Student: The target is a bacterial MEKHLA domain-containing protein.

Target sequence: MSLKNEHILLKQIDDCFLALNGKKLPSPPNISDRYQWLHENAPYSILAQNANVDSYFIYANKYALSCFKYSKEEILSIPSRFSAAIENRHERDLLFNKVAIEGIVYNYKGERVDKFENSFTIHDTIVWQLQNSNGDVWGQGALFWREEKQRPDWYFDV

Starting minibinder sequence: MISFEEFRRRVRATRRRYRRIFREAVATGEYTEEIARKLGLTLDSLKEFAEAYQGNKDYRLSD

Folding the sequences together gives this model.
Amino acid sequence: MSLKNEHILLKQIDDCFLALNGKKLPSPPNISDRYQWLHENAPYSILAQNANVDSYFIYANKYALSCFKYSKEEILSIPSRFSAAIENRHERDLLFNKVAIEGIVYNYKGERVDKFENSFTIHDTIVWQLQNSNGDVWGQGALFWREEKQRPDWYFDV
Amino acid sequence: MISFEEFRRRVRATRRRYRRIFREAVATGEYTEEIARKLGLTLDSLKEFAEAYQGNKDYRLSD
Repeated sequence: MSLKNEHILLKQIDDCFLALNGKKLPSPPNISDRYQWLHENAPYSILAQNANVDSYFIYANKYALSCFKYSKEEILSIPSRFSAAIENRHERDLLFNKVAIEGIVYNYKGERVDKFENSFTIHDTIVWQLQNSNGDVWGQGALFWREEKQRPDWYFDV
Repeated sequence: MISFEEFRRRVRATRRRYRRIFREAVATGEYTEEIARKLGLTLDSLKEFAEAYQGNKDYRLSD
């Protein structure tokens, strides 16, 4: 996927977040290229999956890739359910069912697995519907933090 | 091409409609293929979530 197409997709993900959340995806003020920062430098994960019955990841920022230990090509090639151990997949399904009804879900905490089957906790997770102007859902977006620690000041100001 | 404000209004309206449909289904206990389709769920997923919702309202925060 070209850099231009990746920024277009990230903008669409952010627009859905803004519409549901009321504020754009968090970033420091006065950034010259906000979408580059969200992709390359954000200290939190940004992910998206498509709306297929067996959904696949369609976007991951650099932070997300480092959490899951996949290359960009690898993560876009797997069903998104592989990010959770089998015993956690039903709970993950219930999360997305809630998102389908509520549109956006906050304060989720859960267990995920990386490429090497090592488990880790995702904290302060937000998951939201990705829809077009006709109301057709084309996927779900998510952001999460790896650690239970004080967030940057700009996280609450946007 | 619609404005972002119109887009936001449509997104929020979809969210309100879906919540209403779901709450009505739970209130009556009637889960149908039509309701599931309107919510973008399978019937099994709708029933499963409705059961989880009624049994543990905090389940998503305590996971």

All structures and outcomes here come from computation, not from experiment.

Relative to the starting design, is the R10N variant predicted to be a tighter or a looser binder?

Tutor: Neither; predicted affinity is about the same, so the start remains the running best. Arg10, in the binder's first helix, hydrogen-bonds to the backbone of target Ser133. Asparagine makes that bond too, which suggests it needs neither arginine's length nor its charge. Elsewhere, binder Arg19 gains a salt bridge with target Glu102.

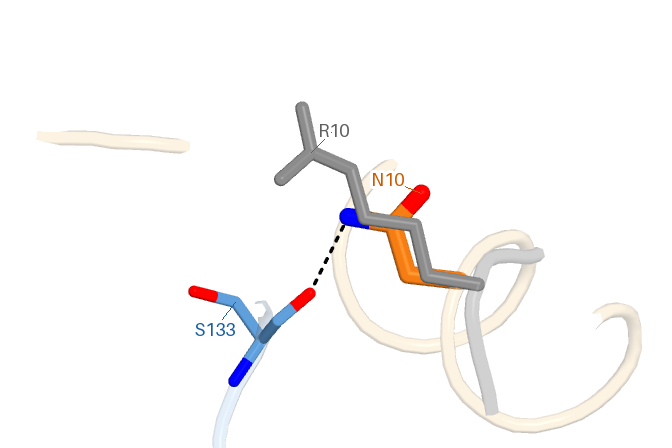
R10N beside target Ser133, with the old side chain gray, the new one orange and the target blue. In every panel, a dashed line is a polar contact in that particular model; the text counts only contacts that most of the models share.

Student: In what direction, if any, would T14Q move binding?

Tutor: Upward, by prediction, and this becomes the running best. Thr14, in the first helix, only grazes target Gln131. The longer glutamine hydrogen-bonds to that residue and to the backbone of target Gly135, so extra reach probably helps. Binder Arg19 also trades its packing on target Ile101 for the salt bridge with Glu102.

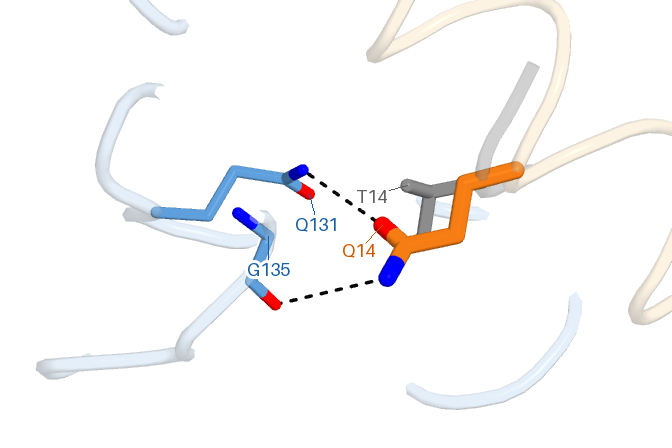
T14Q with target Gln131 and Gly135.

Student: How would G40D with S45G change the interaction?

Tutor: It is predicted to weaken it greatly, so both edits are dropped. The binder's loop residue Gly40 has no lasting target contact, and Ser45, in the third helix, just brushes target Asn97. The variant cannot be placed reliably on the target. Removing a loop glycine or putting one in a helix could disturb the binder's shape, but the contacts don't settle it.

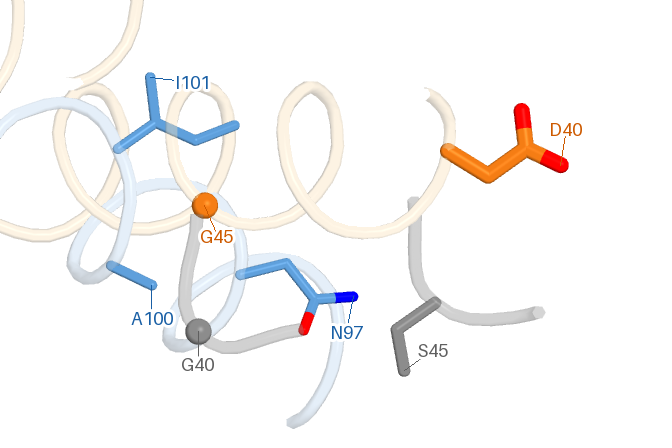
G40D and S45G laid onto the earlier design's pose, near target Asn97, Ala100 and Ile101.

Student: Do F4R, S45G and R60K together reduce affinity?

Tutor: No, predicted affinity seems steady, and the running best stands. In the first helix, Phe4 rests against target Asp15, Leu18 and Ala19. Arginine keeps Leu18 and forms a salt bridge with Asp15, but sits near target Lys11 and Lys24, so attraction and repulsion may cancel. Binder Gly45 makes a backbone hydrogen bond to target Asn97, and binder Lys60 preserves one to target Lys98. Since S45G is tolerated here, G40D looks the likelier problem in the previous design.

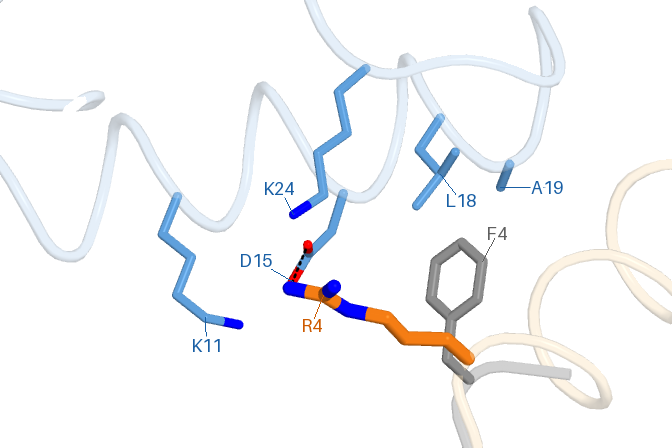
F4R among target Lys11, Asp15, Leu18, Ala19 and Lys24.

Student: Is Y18F with A52M a gain-of-affinity pair?

Tutor: No, computed affinity is essentially unchanged, and neither is kept. Tyr18, in the first helix, leans on target Ile101, whereas phenylalanine only skims Ala100 and Ile101. In the third helix, methionine meets target Leu94 just as Ala52 does, finding no new partner despite its length.

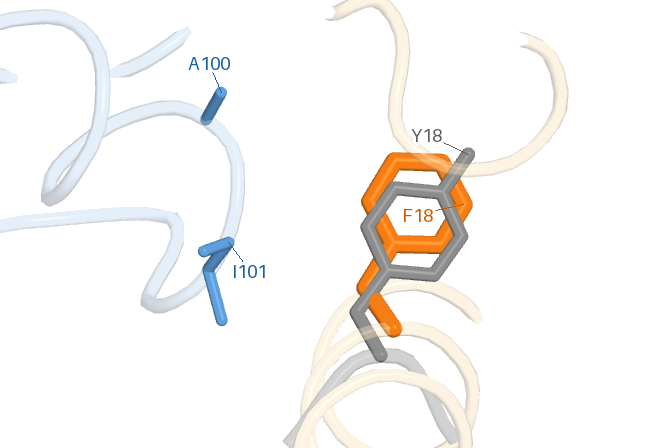
Y18F beside target Ala100 and Ile101.

Student: Relative to the running best, is the variant with F4Y, R8K and R19H tighter or looser?

Tutor: Much looser in the prediction, so it is set aside. All three edits lie in the first helix. Tyr4 keeps target Leu18 and hydrogen-bonds to the backbone of Ala19, but no longer packs against Asp15 or Ala19. Lys8 hardly reaches target Ala19, where Arg8 rests. His19 lies against target Ile101 and gives up the salt bridge with Glu102, as one might expect of a shorter, mostly neutral side chain. Any of these losses could contribute.

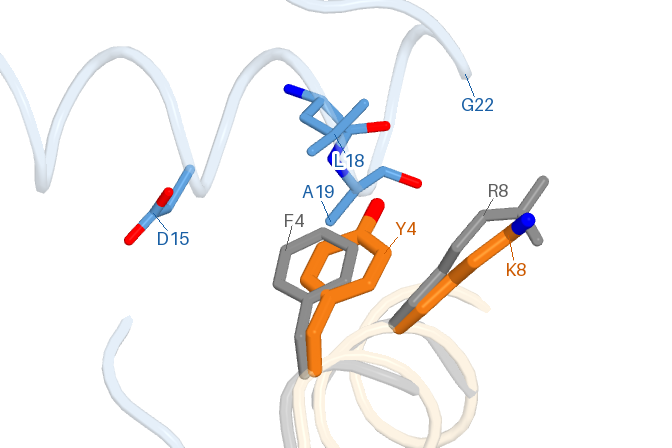
F4Y and R8K with target Asp15, Leu18, Ala19 and Gly22.

Student: Which way, if any, would L41E with S62F move binding?

Tutor: Sharply downward, by prediction, and neither is carried forward. Both are binder loop positions. Leu41 nestles against target Asn97, Ala100 and Ile101, while Ser62 hydrogen-bonds to target Glu102 through both backbone and side chain. No dependable bound arrangement emerges for the variant. Plausibly, glutamate is a poor match for a largely nonpolar patch, and phenylalanine cannot replace serine's hydroxyl.

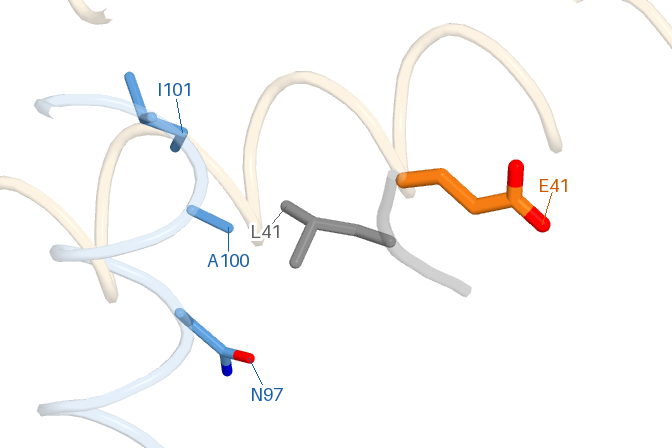
L41E laid onto the earlier design's pose, with target Asn97, Ala100 and Ile101.

Student: How would L39Q, E48F and R60Q change the interaction?

Tutor: They are expected to weaken it severely, so the running best stays. Leu39, in the second helix, lightly touches target Ala100. Glu48, in the third, lies against target His90, and the backbone of loop residue Arg60 bonds to target Lys98. The variant's placement is too uncertain to read new contacts, so the cause remains open.

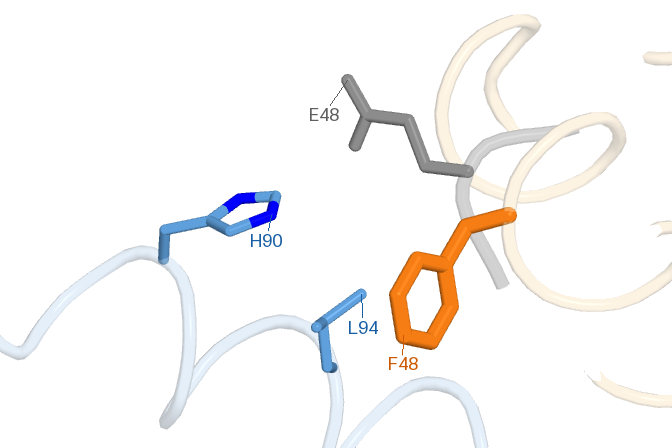
E48F near target His90 and Leu94.

Student: Does V11L with E48A reduce affinity?

Tutor: No, predicted affinity seems to increase, and both join T14Q in the running best. In the first helix, Val11 contacts target Ala19, Leu20 and Gln131; leucine keeps the last two. Ala48 only brushes target His90 and Leu94. Binder Ser45 gains a backbone hydrogen bond to target Asn97, while binder Phe7 loses target Cys16, and binder Arg10 and Gln14 lose their bonds to the target backbone. Leucine may fill its space better, or removing glutamate may spare the cost of stripping water from a charge, but the contacts don't clearly explain the gain.

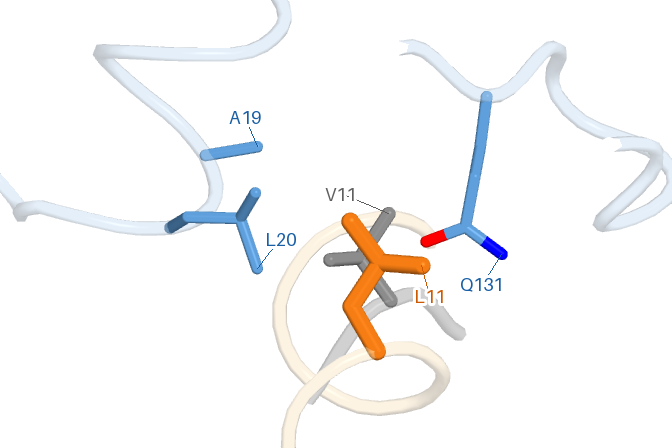
V11L with target Ala19, Leu20 and Gln131.

Student: Is F4R alone a gain-of-affinity edit?

Tutor: No, modelled affinity is about the same, so Phe4 stays. Arginine again keeps target Leu18, loses Ala19 and pairs with Asp15, close to the target's Lys11 and Lys24. A new salt bridge seems to buy little when it costs packing and brings like charges together.

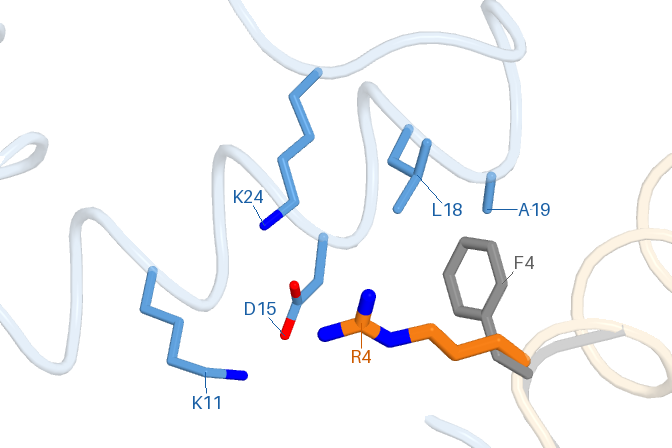
F4R with target Lys11, Asp15, Leu18, Ala19 and Lys24.

Student: Is the variant with F22Y and R60Y tighter or looser than the running best?

Tutor: Far looser, as computed, and it is discarded. Phe22, in the first helix, sits against target Ile101, and binder Arg60 has its backbone bond to target Lys98. The variant has no trustworthy position on the target. A hydroxyl at a nonpolar contact or a bulky ring in the loop might interfere, but this design cannot separate them.

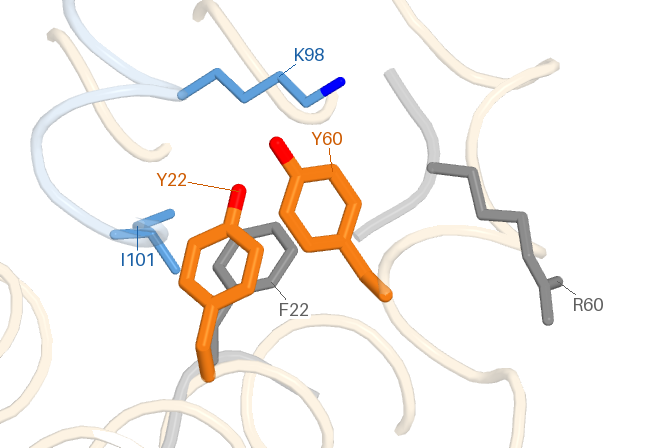
R60Y and F22Y laid onto the earlier design's pose, with target Lys98 and Ile101.

Student: In what direction, if any, would L61H move binding?

Tutor: Steeply downward in the prediction, so Leu61 stays. This leucine, in the binder's last loop, presses against target Ile101 and Glu102, while histidine makes no stable contact. Its neighbours Arg60 and Ser62 also lose their backbone bonds to target Lys98 and Glu102. New contacts from binder Arg10 to target Ser133 and from binder Arg19 to target Glu102 don't compensate. The leucine probably acts as a hydrophobic anchor that holds the loop in place for hydrogen bonding.

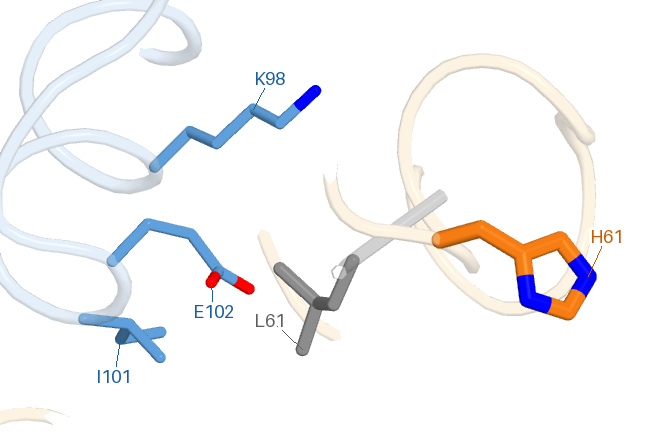
L61H beside target Lys98, Ile101 and Glu102.

Student: How would R19Y with L39W change the interaction?

Tutor: It is predicted to weaken it greatly, and neither edit is kept. Tyrosine lacks the charge for binder Arg19's salt bridge with target Glu102, and tryptophan adds considerable bulk where binder Leu39 just reaches target Ala100. Either could matter, but no reliable complex emerges to show how.

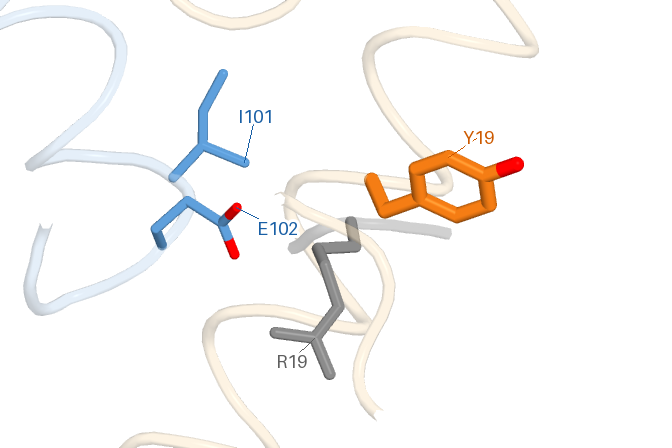
R19Y laid onto the earlier design's pose, with target Ile101 and Glu102.

Student: Do R15A, F22Y and Y59F reduce affinity?

Tutor: Yes, predicted affinity seems to fall a long way, leaving the running best unchanged. Arg15, in the first helix, bonds to the backbone of target Leu20 and lies across Leu20, Glu102 and Gly103; alanine scarcely reaches the target. Binder Tyr22 retains target Ile101, but loop residue Phe59 loses tyrosine's contact with target Leu94 and only grazes Lys98. Binder Gln14, Arg19 and Arg60 lose their polar links too. Shortening Arg15 is a plausible cause, though it is not tested alone.

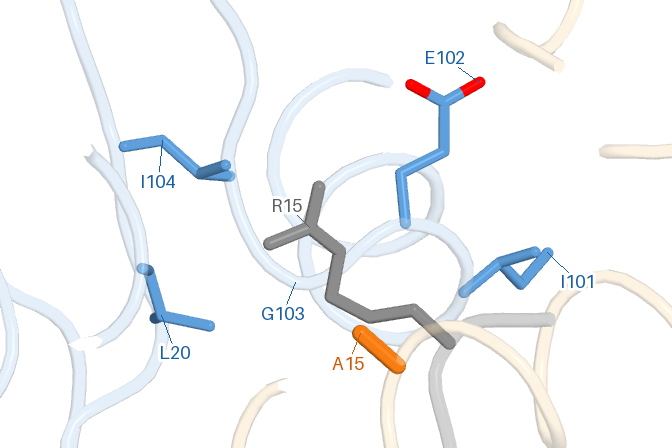
R15A with target Leu20, Ile101, Glu102, Gly103 and Ile104.

Student: Is R60K alone a gain-of-affinity edit?

Tutor: No, computed affinity holds about level, and Arg60 stays. The bond to target Lys98 comes from the binder's backbone, so lysine preserves it. That doesn't mean any side chain will do: glutamine and tyrosine here both appear, alongside other edits, in designs predicted to bind far worse.

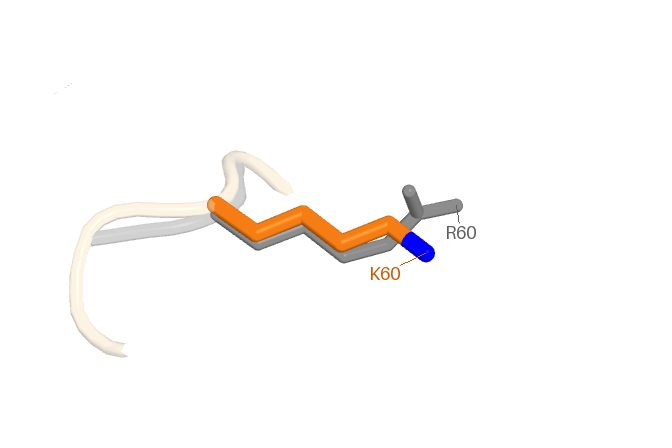
Close-up of the binder's R60K edit.

Student: Is the variant with F22L and L41E a tighter or a looser binder?

Tutor: Much looser, by prediction, so both are dropped. Binder Phe22 and Leu41 both cover target Ile101, with Leu41 also meeting Asn97 and Ala100. As in the other design containing L41E, the bound arrangement is uncertain. That casts suspicion on a charge at this nonpolar patch, although the smaller side chain at binder position 22 may contribute.

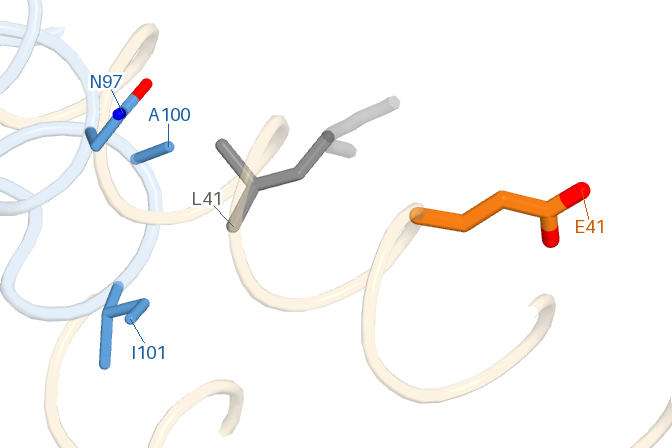
L41E laid onto the earlier design's pose, beside target Asn97, Ala100 and Ile101.

Student: Which way, if any, would A13E, Y18K and R19K move binding?

Tutor: Upward, as modelled, and all three enter the running best. They lie in the first helix, where position 13 has no persistent target contact before or after. Lys18 keeps tyrosine's packing against target Ile101 and adds a hydrogen bond to the backbone of Ala100, a role that suits a hydrocarbon stem with an amino tip. Lys19 maintains the salt bridge with target Glu102, while binder Arg15 loses target Gly103. The new bond may explain the gain, but no edit can be credited alone.

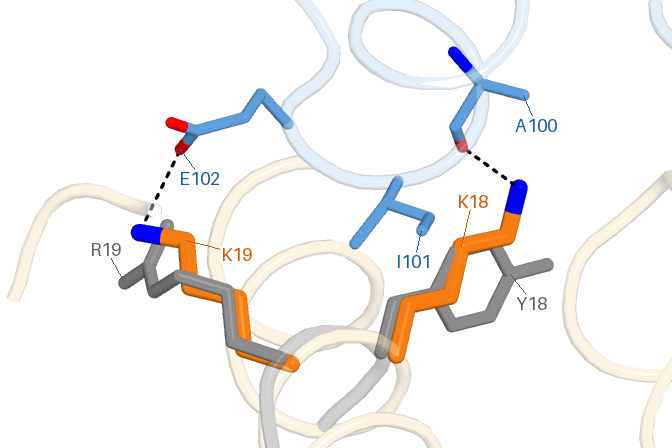
Y18K and R19K with target Ala100, Ile101 and Glu102.

Student: How would F49W change the interaction?

Tutor: It is predicted to weaken it greatly, so Phe49 stays. From the third helix, this phenylalanine fits against target Asn97, Lys98 and Ile101. Tryptophan keeps those and adds Leu94, and binder Arg15 regains target Gly103, but binder Leu41 loses target Ala100 and Ile101. The larger ring apparently crowds Leu41 off its patch.

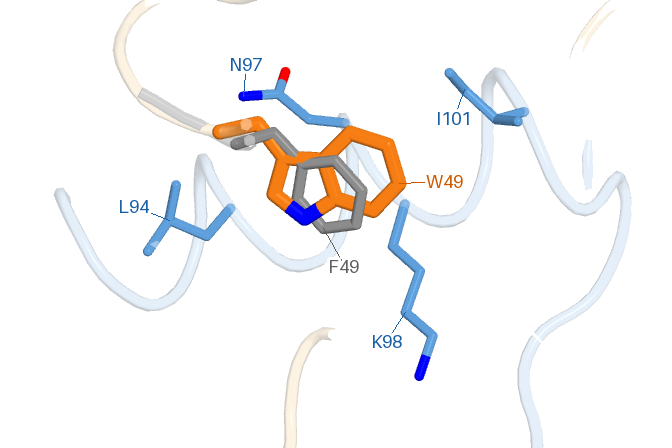
F49W among target Leu94, Asn97, Lys98 and Ile101.

Student: Which design is best overall?

Tutor: The one carrying V11L, A13E, T14Q, Y18K, R19K and E48A. It is predicted to bind far better than the start, with a confidently modelled interface.

Final sequence: MISFEEFRRRLREQRRRKKRIFREAVATGEYTEEIARKLGLTLDSLKAFAEAYQGNKDYRLSD

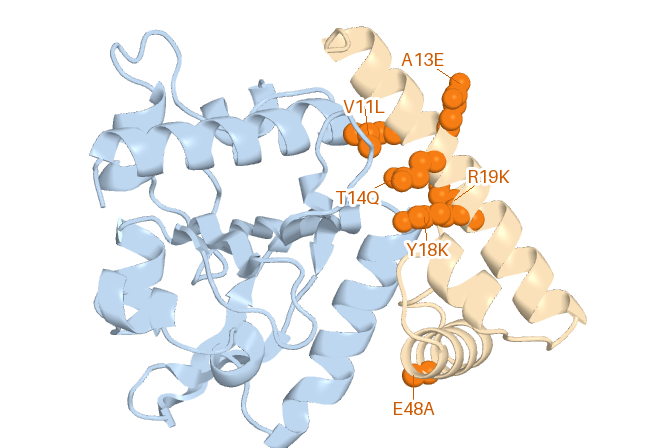
The whole final complex, with the target pale blue, the binder pale orange and side chains that differ from the start as orange spheres.

Student: What does this target want from a binder?

Tutor: The predictions favor hydrophobic side chains around target Ile101, supplied by binder Phe22, Leu41, Phe49 and Leu61, with single edits supporting the last two most directly. A second patch, around target Leu18, Ala19 and Leu20, takes binder Phe4, Phe7 and Leu11, while binder Ala52 and Tyr59 cover target Leu94.

Around these, they favor long polar side chains on the first helix: glutamine at 14 for target Gln131, arginine at 15 and lysine at 18 for the target backbone, and a positive charge at 19 for target Glu102. The binder's last loop adds backbone bonds to target Lys98 and Glu102.

They argue against tryptophan at binder position 49 and histidine at 61. Less certainly, since those edits come in combinations, they also disfavor acidic residues at 40 or 41, shortening Arg15, and removing the charge at 19 or 60.